# Fitting a nanobody to a YCII-related domain

The target is a YCII-related domain-containing protein from Actinomycetes.

Target sequence: MTSFAVHYTYADRPESLDAVRPEHRAFLRALLEAGTLLASGPLVGPSTEQPAGEDGHEGDGTPGALLLVRGRDVADVLSVLDDDPFARAGLVAHRSVRRWDPVIGPFAS

Starting nanobody, numbered sequentially along its chain: EVQLVESGGGLVQPGGSLRLSCAASGFEFRYHSMSWVRQAPGKGLEWIGRILVLDTTEYNPSLKSLVTISRDNSKNTLYLQMNSLRAEDTATYYCARPSAGALPGRENYLEGLAYWGQGTTVTVSS

Predicted starting complex, target first:
Amino acid sequence: MTSFAVHYTYADRPESLDAVRPEHRAFLRALLEAGTLLASGPLVGPSTEQPAGEDGHEGDGTPGALLLVRGRDVADVLSVLDDDPFARAGLVAHRSVRRWDPVIGPFAS
Amino acid sequence: EVQLVESGGGLVQPGGSLRLSCAASGFEFRYHSMSWVRQAPGKGLEWIGRILVLDTTEYNPSLKSLVTISRDNSKNTLYLQMNSLRAEDTATYYCARPSAGALPGRENYLEGLAYWGQGTTVTVSS
């Protein structure tokens, strides 16, 4: 079973995000219990390597998240995350998925 | 290769019940939402409902009291239970799966369904 790093960039709708967050977290907890999700958490603050403010993506302080997800391929991971209440509500402005092969740490196999 | 194969259709009397099956292969079944769709003779496609990856179900409101969607992830099989069947339920029934990354327009339940089975025919007749 392969792992993937998923980066969310949220839409600039903080009140809507707050309203949907309980369902989003319940969805993630269920994925964790199913073994599909390894870890999840918000990405806060600007990246130290980000060019100033070009397109509003994750490195400029725009709210986002990192999710570590198990799946067979990118298509499976995207399909699972299509059901995220944030995604269903149109609150995920952008997401990227890249294979992540942990070799050091608690997720190393 | 994604493959979907429906079965369980046939002739049934009005008031009867029927369970359709959809055998899936070529993808990680539990990672995908799945839909049932039907087409009566000479009519357009009618979305019946779907099951999401955590097994929450959504139904066409006009059919909600007549159908139940479920699945068994260990058997890679989607089910449609139909009860109290009427002549207007005569149709070809399809299971379908969306493309990955096809995010939700709630109003366009048929949009994004990229993989379809061959269908199984249900005839409700005395």

All structures here, and all judgments of whether binding rises, falls or holds, are computed rather than measured.

## CDR2 and its neighbouring loops

Problem: Evaluate Leu52Tyr/Val53Phe/Pro98Phe against the starting design, our first baseline. Binder Leu52 and Val53 rest on target Asp83, Val53 also meets target Val80, and binder Pro98 makes no lasting contact.

Solution: Predicted affinity falls sharply, and no reliable binding arrangement emerges. Aromatic rings may be too bulky here, but the substitutions cannot be judged separately.

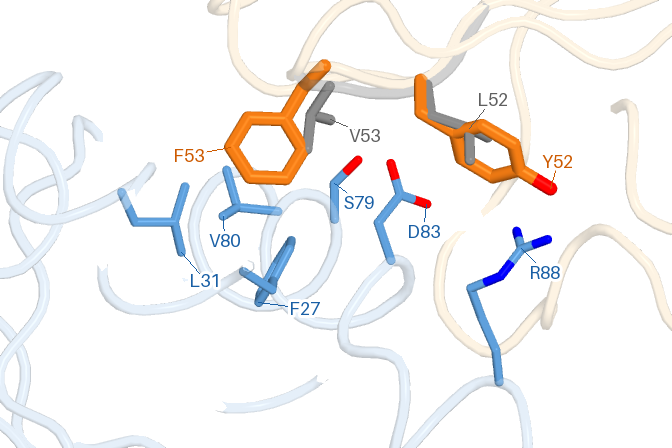
Val53Phe and Leu52Tyr near target Val80 and Asp83, with old side chains gray, new ones orange and target residues blue. In every panel, a dashed line is a polar contact in that particular model; the text goes by what most predictions agree on, which may be fewer bonds.

Problem: Binder Glu28 in CDR1 sits near the negatively charged Asp76 of the target. True or false: Glu28Thr weakens binding.

Solution: False; predicted binding improves, and this mutant becomes the baseline. Thr28 hydrogen-bonds to target Asp76, so the gain probably comes from exchanging charge repulsion for a favorable polar contact.

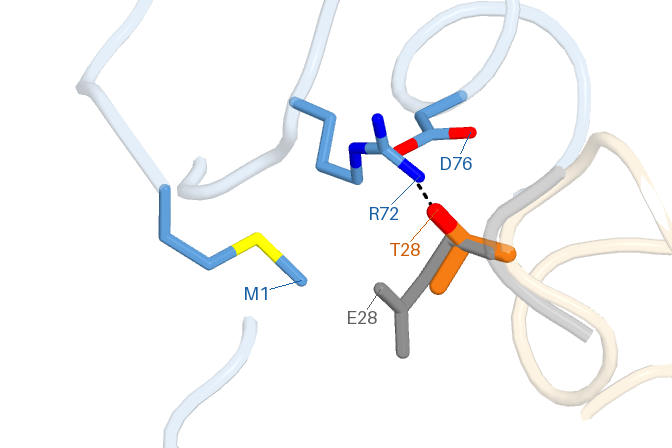
Glu28Thr beside target Met1, Arg72 and Asp76.

Problem: Binder Leu103 in CDR3 lies against target Arg95. In your view, does Leu103Ile make the nanobody stick better?

Solution: Yes, modelled binding improves, and Ile103 joins Thr28 in the baseline. It touches target Asp82, Ala87, Arg88 and Arg95, while the backbone of binder Pro104 gains a hydrogen bond to target Arg88. Isoleucine branches closer to the backbone than leucine, a shape that seems to suit this surface.

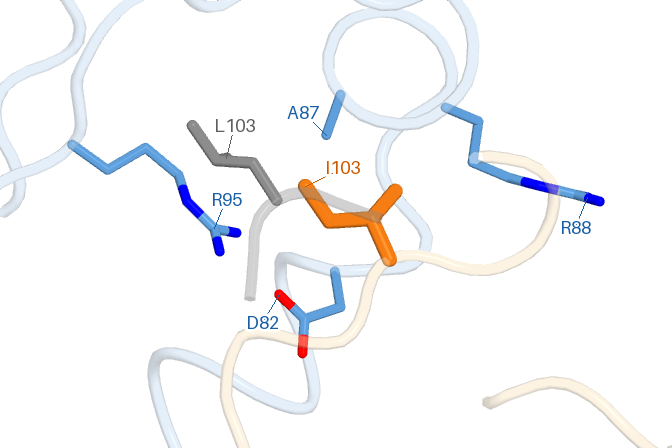
Leu103Ile among target Asp82, Ala87, Arg88 and Arg95.

Problem: Evaluate Val53Ile/Leu54Ile/Arg106Lys. Binder Val53 contacts target Val80 and Asp83, binder Leu54 covers target Phe27 and Ala30, and binder Arg106 grazes target Arg88.

Solution: Computed affinity drops steeply, with no dependable placement on the target. All three substitutions preserve chemical character, which suggests that exact shape matters at one or more of these positions.

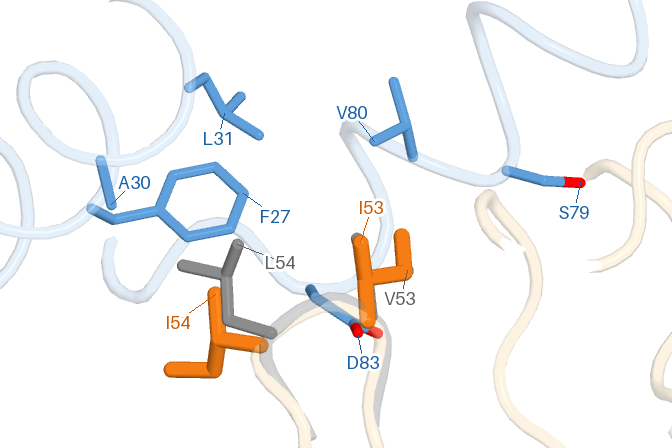
Val53Ile and Leu54Ile near target Phe27, Ala30, Val80 and Asp83.

## The CDR1 and CDR3 contacts

Problem: Binder Tyr31 nestles among target Met1, Thr36, Arg70, Gly71, Asp76 and Val80, hydrogen-bonding to the Arg70 backbone. True or false: Tyr31Glu binds less well than the baseline.

Solution: True, and by a wide predicted margin. The nanobody adopts a different pose, with Glu31 against target Arg13, Glu15 and Ser16. Losing the ring and bringing a negative charge toward target Asp76 probably both disfavor the original site.

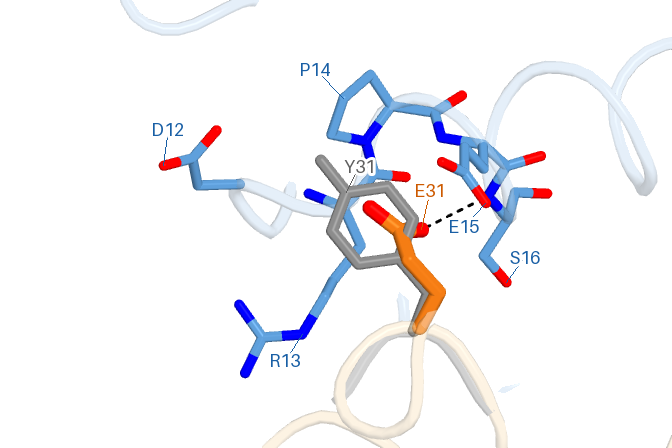
Tyr31Glu with target Arg13, Glu15 and Ser16.

Problem: Binder Gly105 in CDR3 only brushes target Arg88. Would Gly105Ser give a better grip?

Solution: No, predicted binding stays roughly where it was, and the baseline is unchanged. Ser105 has no persistent target contact, which may be why a small side chain is tolerated.

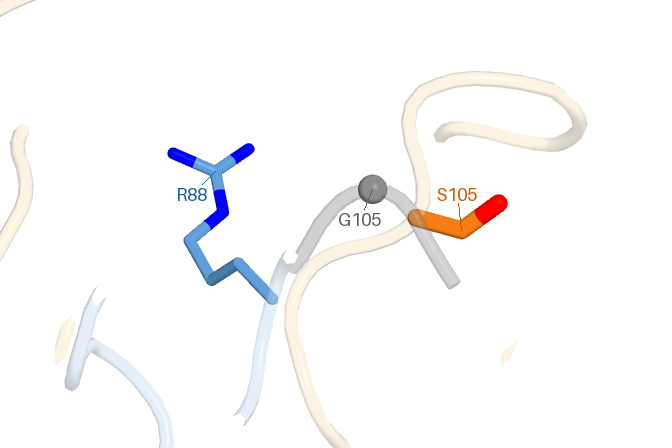
Gly105Ser near target Arg88.

Problem: Assess Tyr31Phe/Leu52Arg/Ile103Leu. Binder Tyr31 bonds to the backbone of target Arg70, binder Leu52 touches target Asp83, and binder Ile103 spans target Asp82, Ala87, Arg88 and Arg95.

Solution: Expected affinity decreases. Phe31 lacks the bond to target Arg70, and Leu103 loses steady contact. Arg52 forms a salt bridge with target Asp83 but approaches the positive target Arg88, whose bridge to binder Glu58 disappears. The new charge pair apparently cannot offset these losses.

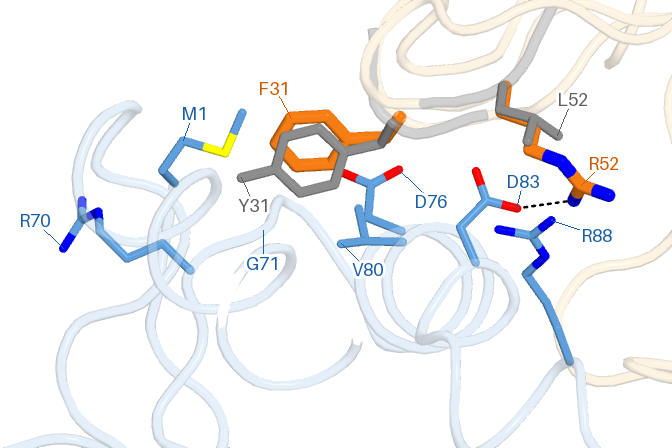
Tyr31Phe and Leu52Arg with target Arg70, Val80, Asp83 and Arg88.

Problem: Binder Gly101 and Ala102 hydrogen-bond through their backbones to target Asp82, while binder Arg106 skims target Arg88. True or false: Gly101Met/Ala102Asn/Arg106Trp weakens binding.

Solution: True; predicted binding is far poorer, and no convincing complex forms. Larger side chains may keep the CDR3 backbone from approaching the target, though no single substitution can be blamed.

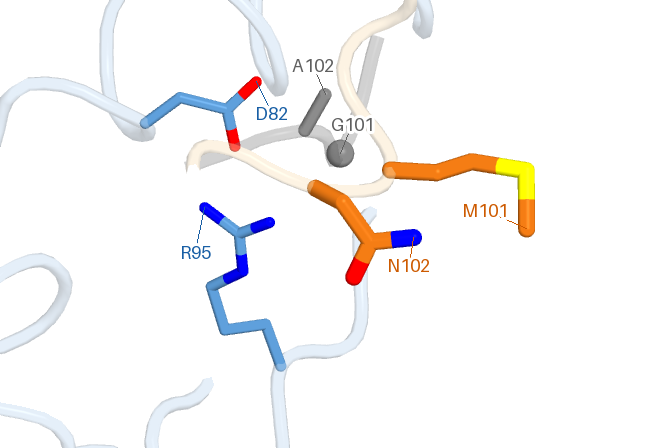
Gly101Met and Ala102Asn beside target Asp82 and Arg95.

## Around target Asp76 and Val80

Problem: Binder Thr28 hydrogen-bonds to target Asp76. Do you expect Thr28Ser to bind more tightly?

Solution: No, modelled binding is much worse. Ser28 keeps the bond, but binder Tyr31 loses its packing against target Thr36 and Arg70 and its backbone bond to target Val80. Threonine's methyl group may help hold CDR1 in shape.

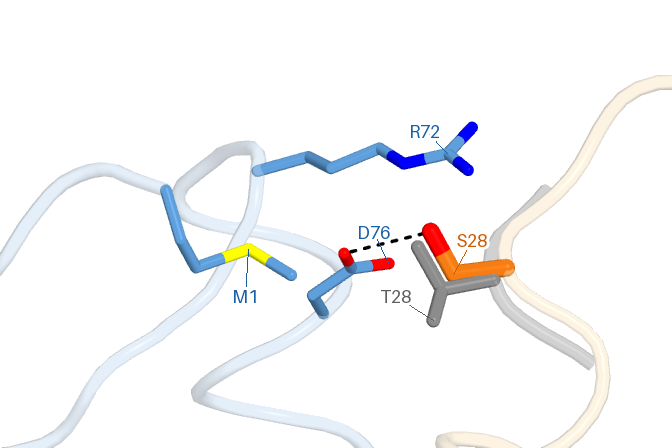
Thr28Ser beside target Met1, Arg72 and Asp76.

Problem: Evaluate Val53Asp in CDR2. Binder Val53 sits against target Val80 and Asp83, and its backbone hydrogen-bonds to the latter.

Solution: Predicted affinity decreases greatly, leaving the nanobody's position uncertain. Aspartate probably sacrifices hydrophobic packing while repelling target Asp83.

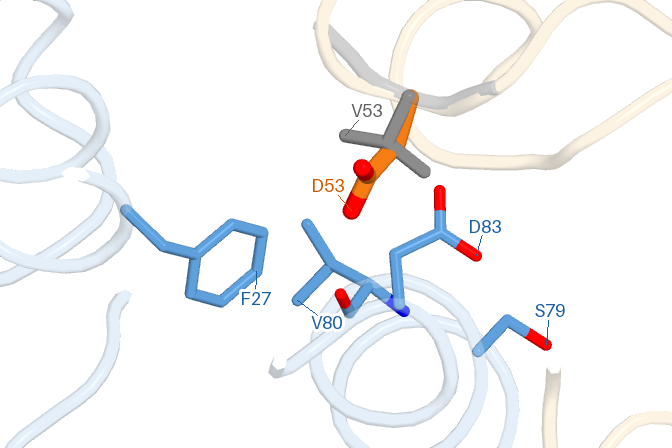
Val53Asp near target Phe27, Val80 and Asp83.

Problem: Binder Thr28 bonds to target Asp76, binder Tyr31 covers the patch around target Val80, and binder Arg50 lies near the like-charged target Arg88. True or false: Thr28Asp/Tyr31Gln/Arg50Gly falls short of the baseline.

Solution: True, computed binding is far weaker, with no trustworthy pose. Any relief from removing the arginine is probably outweighed by losing the ring and returning an acid to position 28.

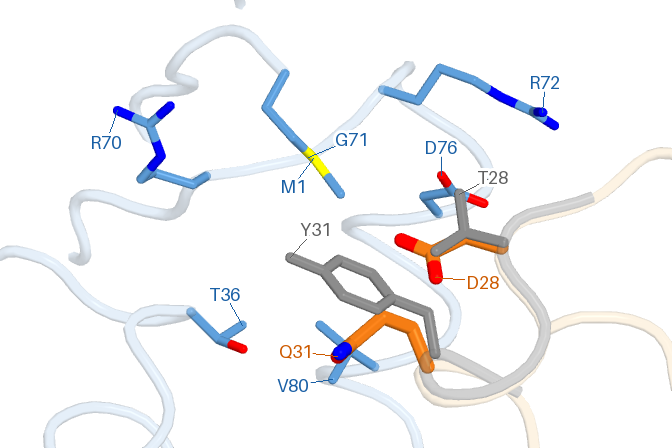
Tyr31Gln and Thr28Asp with target Arg70, Asp76 and Val80.

Problem: Binder Tyr31 contacts target Arg70 and Val80, binder His32 hydrogen-bonds to target Asp76 and Ser79, and binder Pro98 has no regular partner. Does Tyr31Phe/His32Tyr/Pro98Gly improve binding?

Solution: No, it is predicted to bind much less well and finds no clear docking position. Tyrosine may not reproduce histidine's bonds, or glycine may loosen CDR3; this mutant cannot separate the effects.

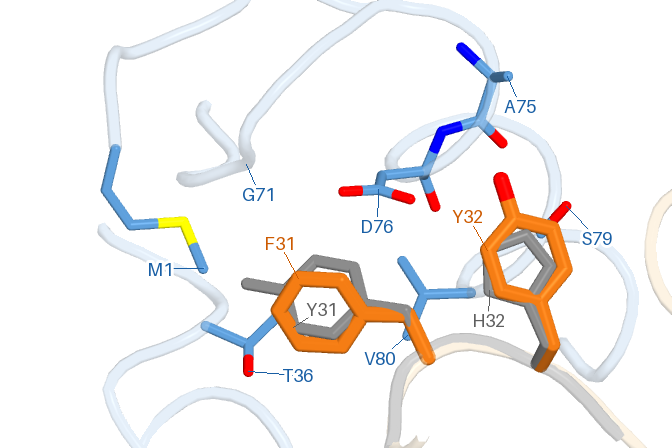
Tyr31Phe and His32Tyr near target Asp76, Ser79 and Val80.

## CDR3 along target Asp82 and Arg88

Problem: Judge the effect of Gly101Ser/Ile103Leu/Arg106Ser. The backbone of binder Gly101 bonds to target Asp82, binder Ile103 lies against target Ala87 and its surroundings, and binder Arg106 lightly touches target Arg88.

Solution: Expected affinity plunges, and the contacts cannot be assigned reliably. Leucine has already ranked below isoleucine at position 103, and serine at 101 may further disturb the loop.

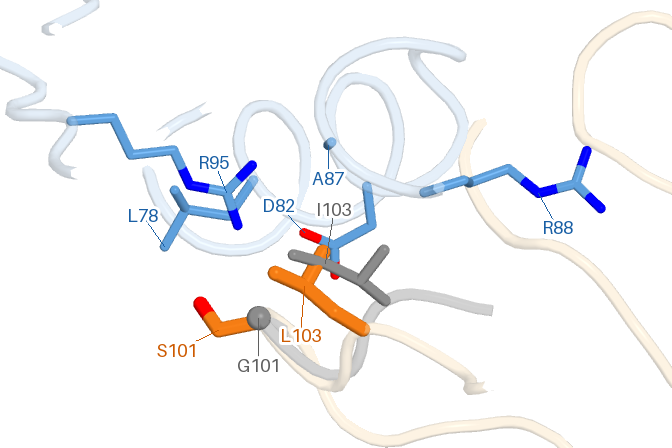
Ile103Leu and Gly101Ser with target Asp82, Ala87, Arg88 and Arg95.

Problem: Binder Ala102 makes a backbone hydrogen bond to target Asp82. True or false: Ala102Tyr weakens binding.

Solution: True, the predicted loss is large. Tyr102 makes no stable contact, binder Pro104 lets go of target Arg88, and binder Tyr31 loses its backbone bond to target Val80. A bulky ring here seems to unseat more than its own loop.

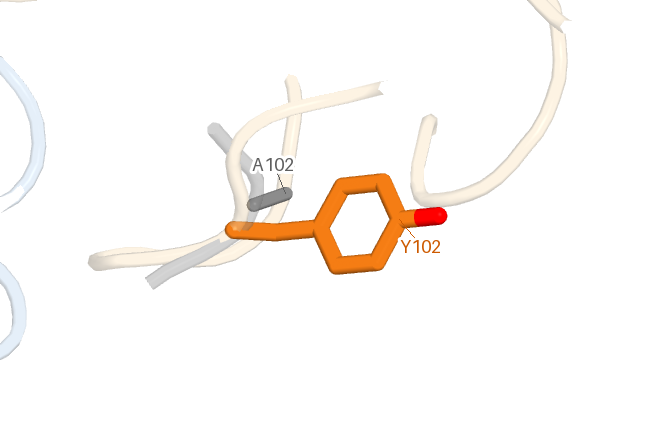
Ala102Tyr in the binder's CDR3.

Problem: Binder Pro104 rests on target Asp82 and Arg88, while binder Phe27 and Arg106 just reach target Arg72 and Arg88, respectively. Would Phe27Tyr/Pro104Trp/Arg106Tyr stick better?

Solution: No, modelled binding worsens. On the binder, Tyr27 remains marginal, Tyr106 has no lasting partner, and Trp104 leans on target Ala87 and Arg95. Binder Ile103 loses target Arg88, suggesting that the new packing comes at the expense of the existing fit.

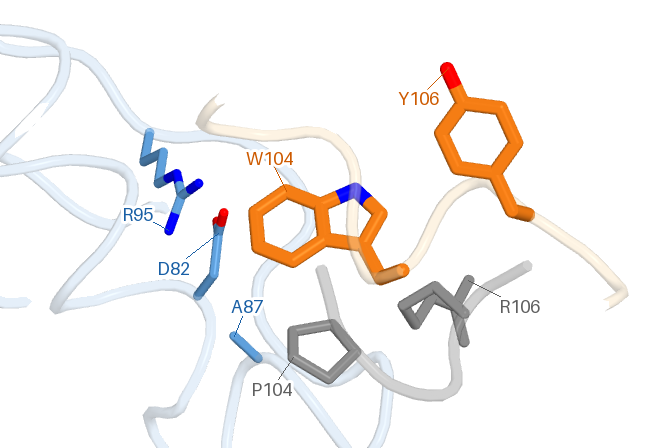
Pro104Trp and Arg106Tyr with target Asp82, Ala87 and Arg95.

Problem: Evaluate Ala102Gly, which removes a methyl group from a binder residue whose backbone bonds to target Asp82.

Solution: Computed affinity falls markedly. Gly102 merely grazes target Asp82 and Arg95, and binder Ile103 and Pro104 both lose some packing. With tyrosine also disfavored, alanine may be small enough to fit while restraining the backbone more than glycine can.

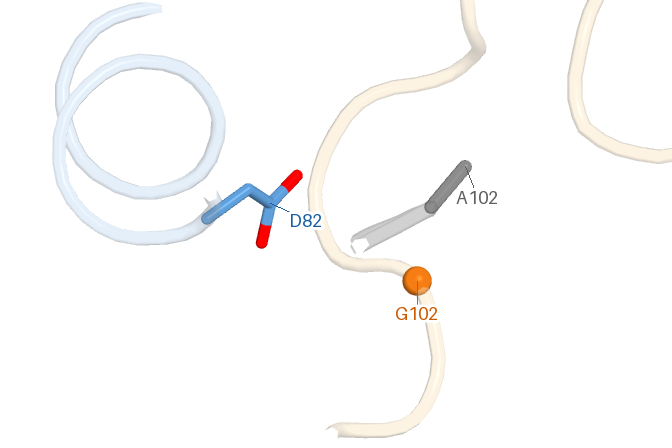
Ala102Gly beside target Asp82.

Problem: Binder Pro104 touches target Asp82 and Arg88, with a backbone bond to the arginine. True or false: Pro104Glu binds less well.

Solution: True, predicted binding declines. Despite its complementary charge, Glu104 only brushes target Arg88, along with Ala87, and binder Ile103 loses target Asp82 and Arg88. Proline's rigidity probably helps position its neighbour.

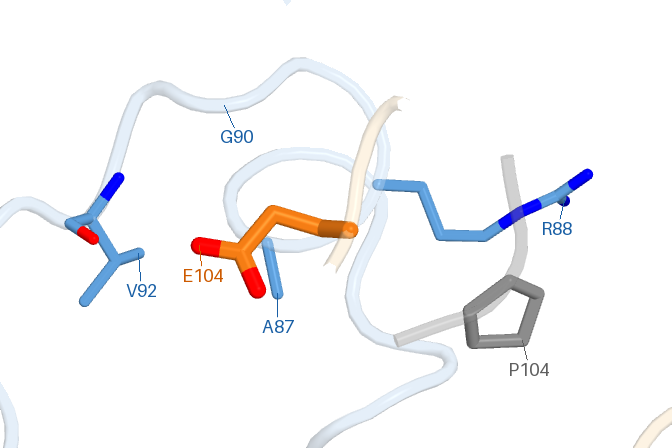
Pro104Glu near target Ala87, Arg88, Gly90 and Val92.

## Across the binding loops

Problem: Binder Tyr31 sits on the target's Val80 patch and bonds to its Arg70 backbone. Binder Gly105 skims target Arg88, and binder Tyr109 has no consistent contact. In your view, does Tyr31Phe/Gly105Ser/Tyr109Gly strengthen binding?

Solution: Yes, predicted binding improves, and all three substitutions enter the baseline. Phe31 retains target Met1, Gly71, Asp76 and Val80, so the tyrosine hydroxyl appears dispensable in this setting. Ser105 and Gly109 make no steady contact, while binder Gly101 gains a backbone bond to target Arg95. CDR3 may settle more favorably, but the contacts do not reveal which substitution is responsible.

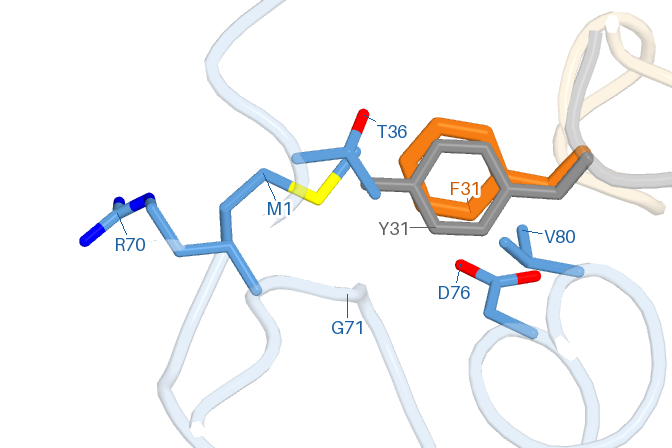
Tyr31Phe among target Met1, Arg70, Gly71, Asp76 and Val80.

Problem: Evaluate His32Leu/Leu54Val/Ile103Arg. Binder His32 bonds to target Asp76 and Ser79, binder Leu54 covers target Phe27 and Ala30, and binder Ile103 meets target Asp82, Ala87, Arg88 and Arg95.

Solution: Predicted affinity is far lower, with no well-defined complex. Plausible contributors are lost hydrogen bonds at position 32, shorter reach at 54, and a positive charge near the target's arginines at 103.

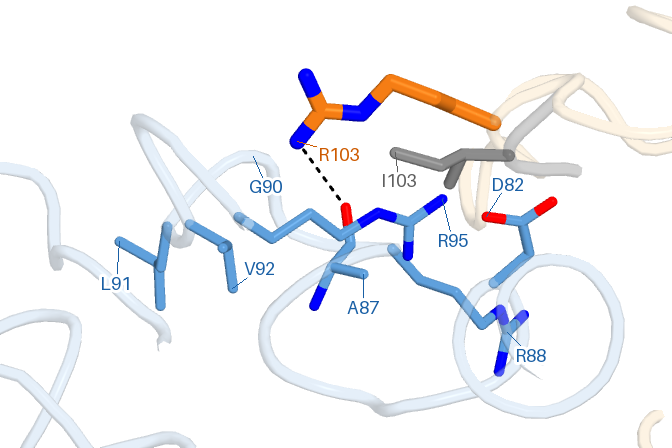
Ile103Arg with target Asp82, Ala87, Arg88 and Arg95.

## The whole interface

The best design carries Glu28Thr/Tyr31Phe/Leu103Ile/Gly105Ser/Tyr109Gly. It is predicted to bind far better than the starting nanobody, with a confidently modelled interface.

Its sequence: EVQLVESGGGLVQPGGSLRLSCAASGFTFRFHSMSWVRQAPGKGLEWIGRILVLDTTEYNPSLKSLVTISRDNSKNTLYLQMNSLRAEDTATYYCARPSAGAIPSRENGLEGLAYWGQGTTVTVSS

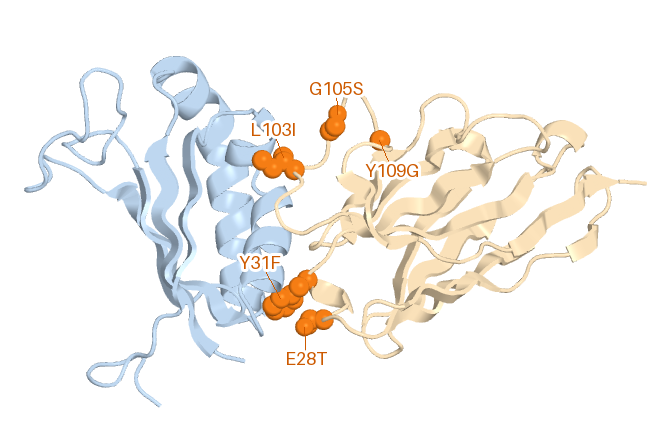
The final complex, with the target pale blue, the binder pale orange and side chains that differ from the start as orange spheres.

In CDR1, the predictions favor threonine at binder position 28, facing target Asp76, and an aromatic ring at 31 against target Val80. They also support keeping binder His32 for its hydrogen bonds, though it is replaced only alongside other residues. In CDR2, they favor the aliphatic Leu52, Val53 and Leu54 against the target's helices, with binder Glu58 pairing with target Arg88.

In CDR3, the predictions favor a compact Gly101 and Ala102, whose backbones reach target Asp82, followed by a branched Ile103 and a rigid Pro104 against target Arg88. Binder position 105 accepts either glycine or serine.

They argue against acidic side chains at binder positions 28, 31, 53 and 104, and against either a large ring or glycine at 102. Even conservative substitutions deserve caution, since removing one methyl group at 28 or 102 greatly weakens predicted binding.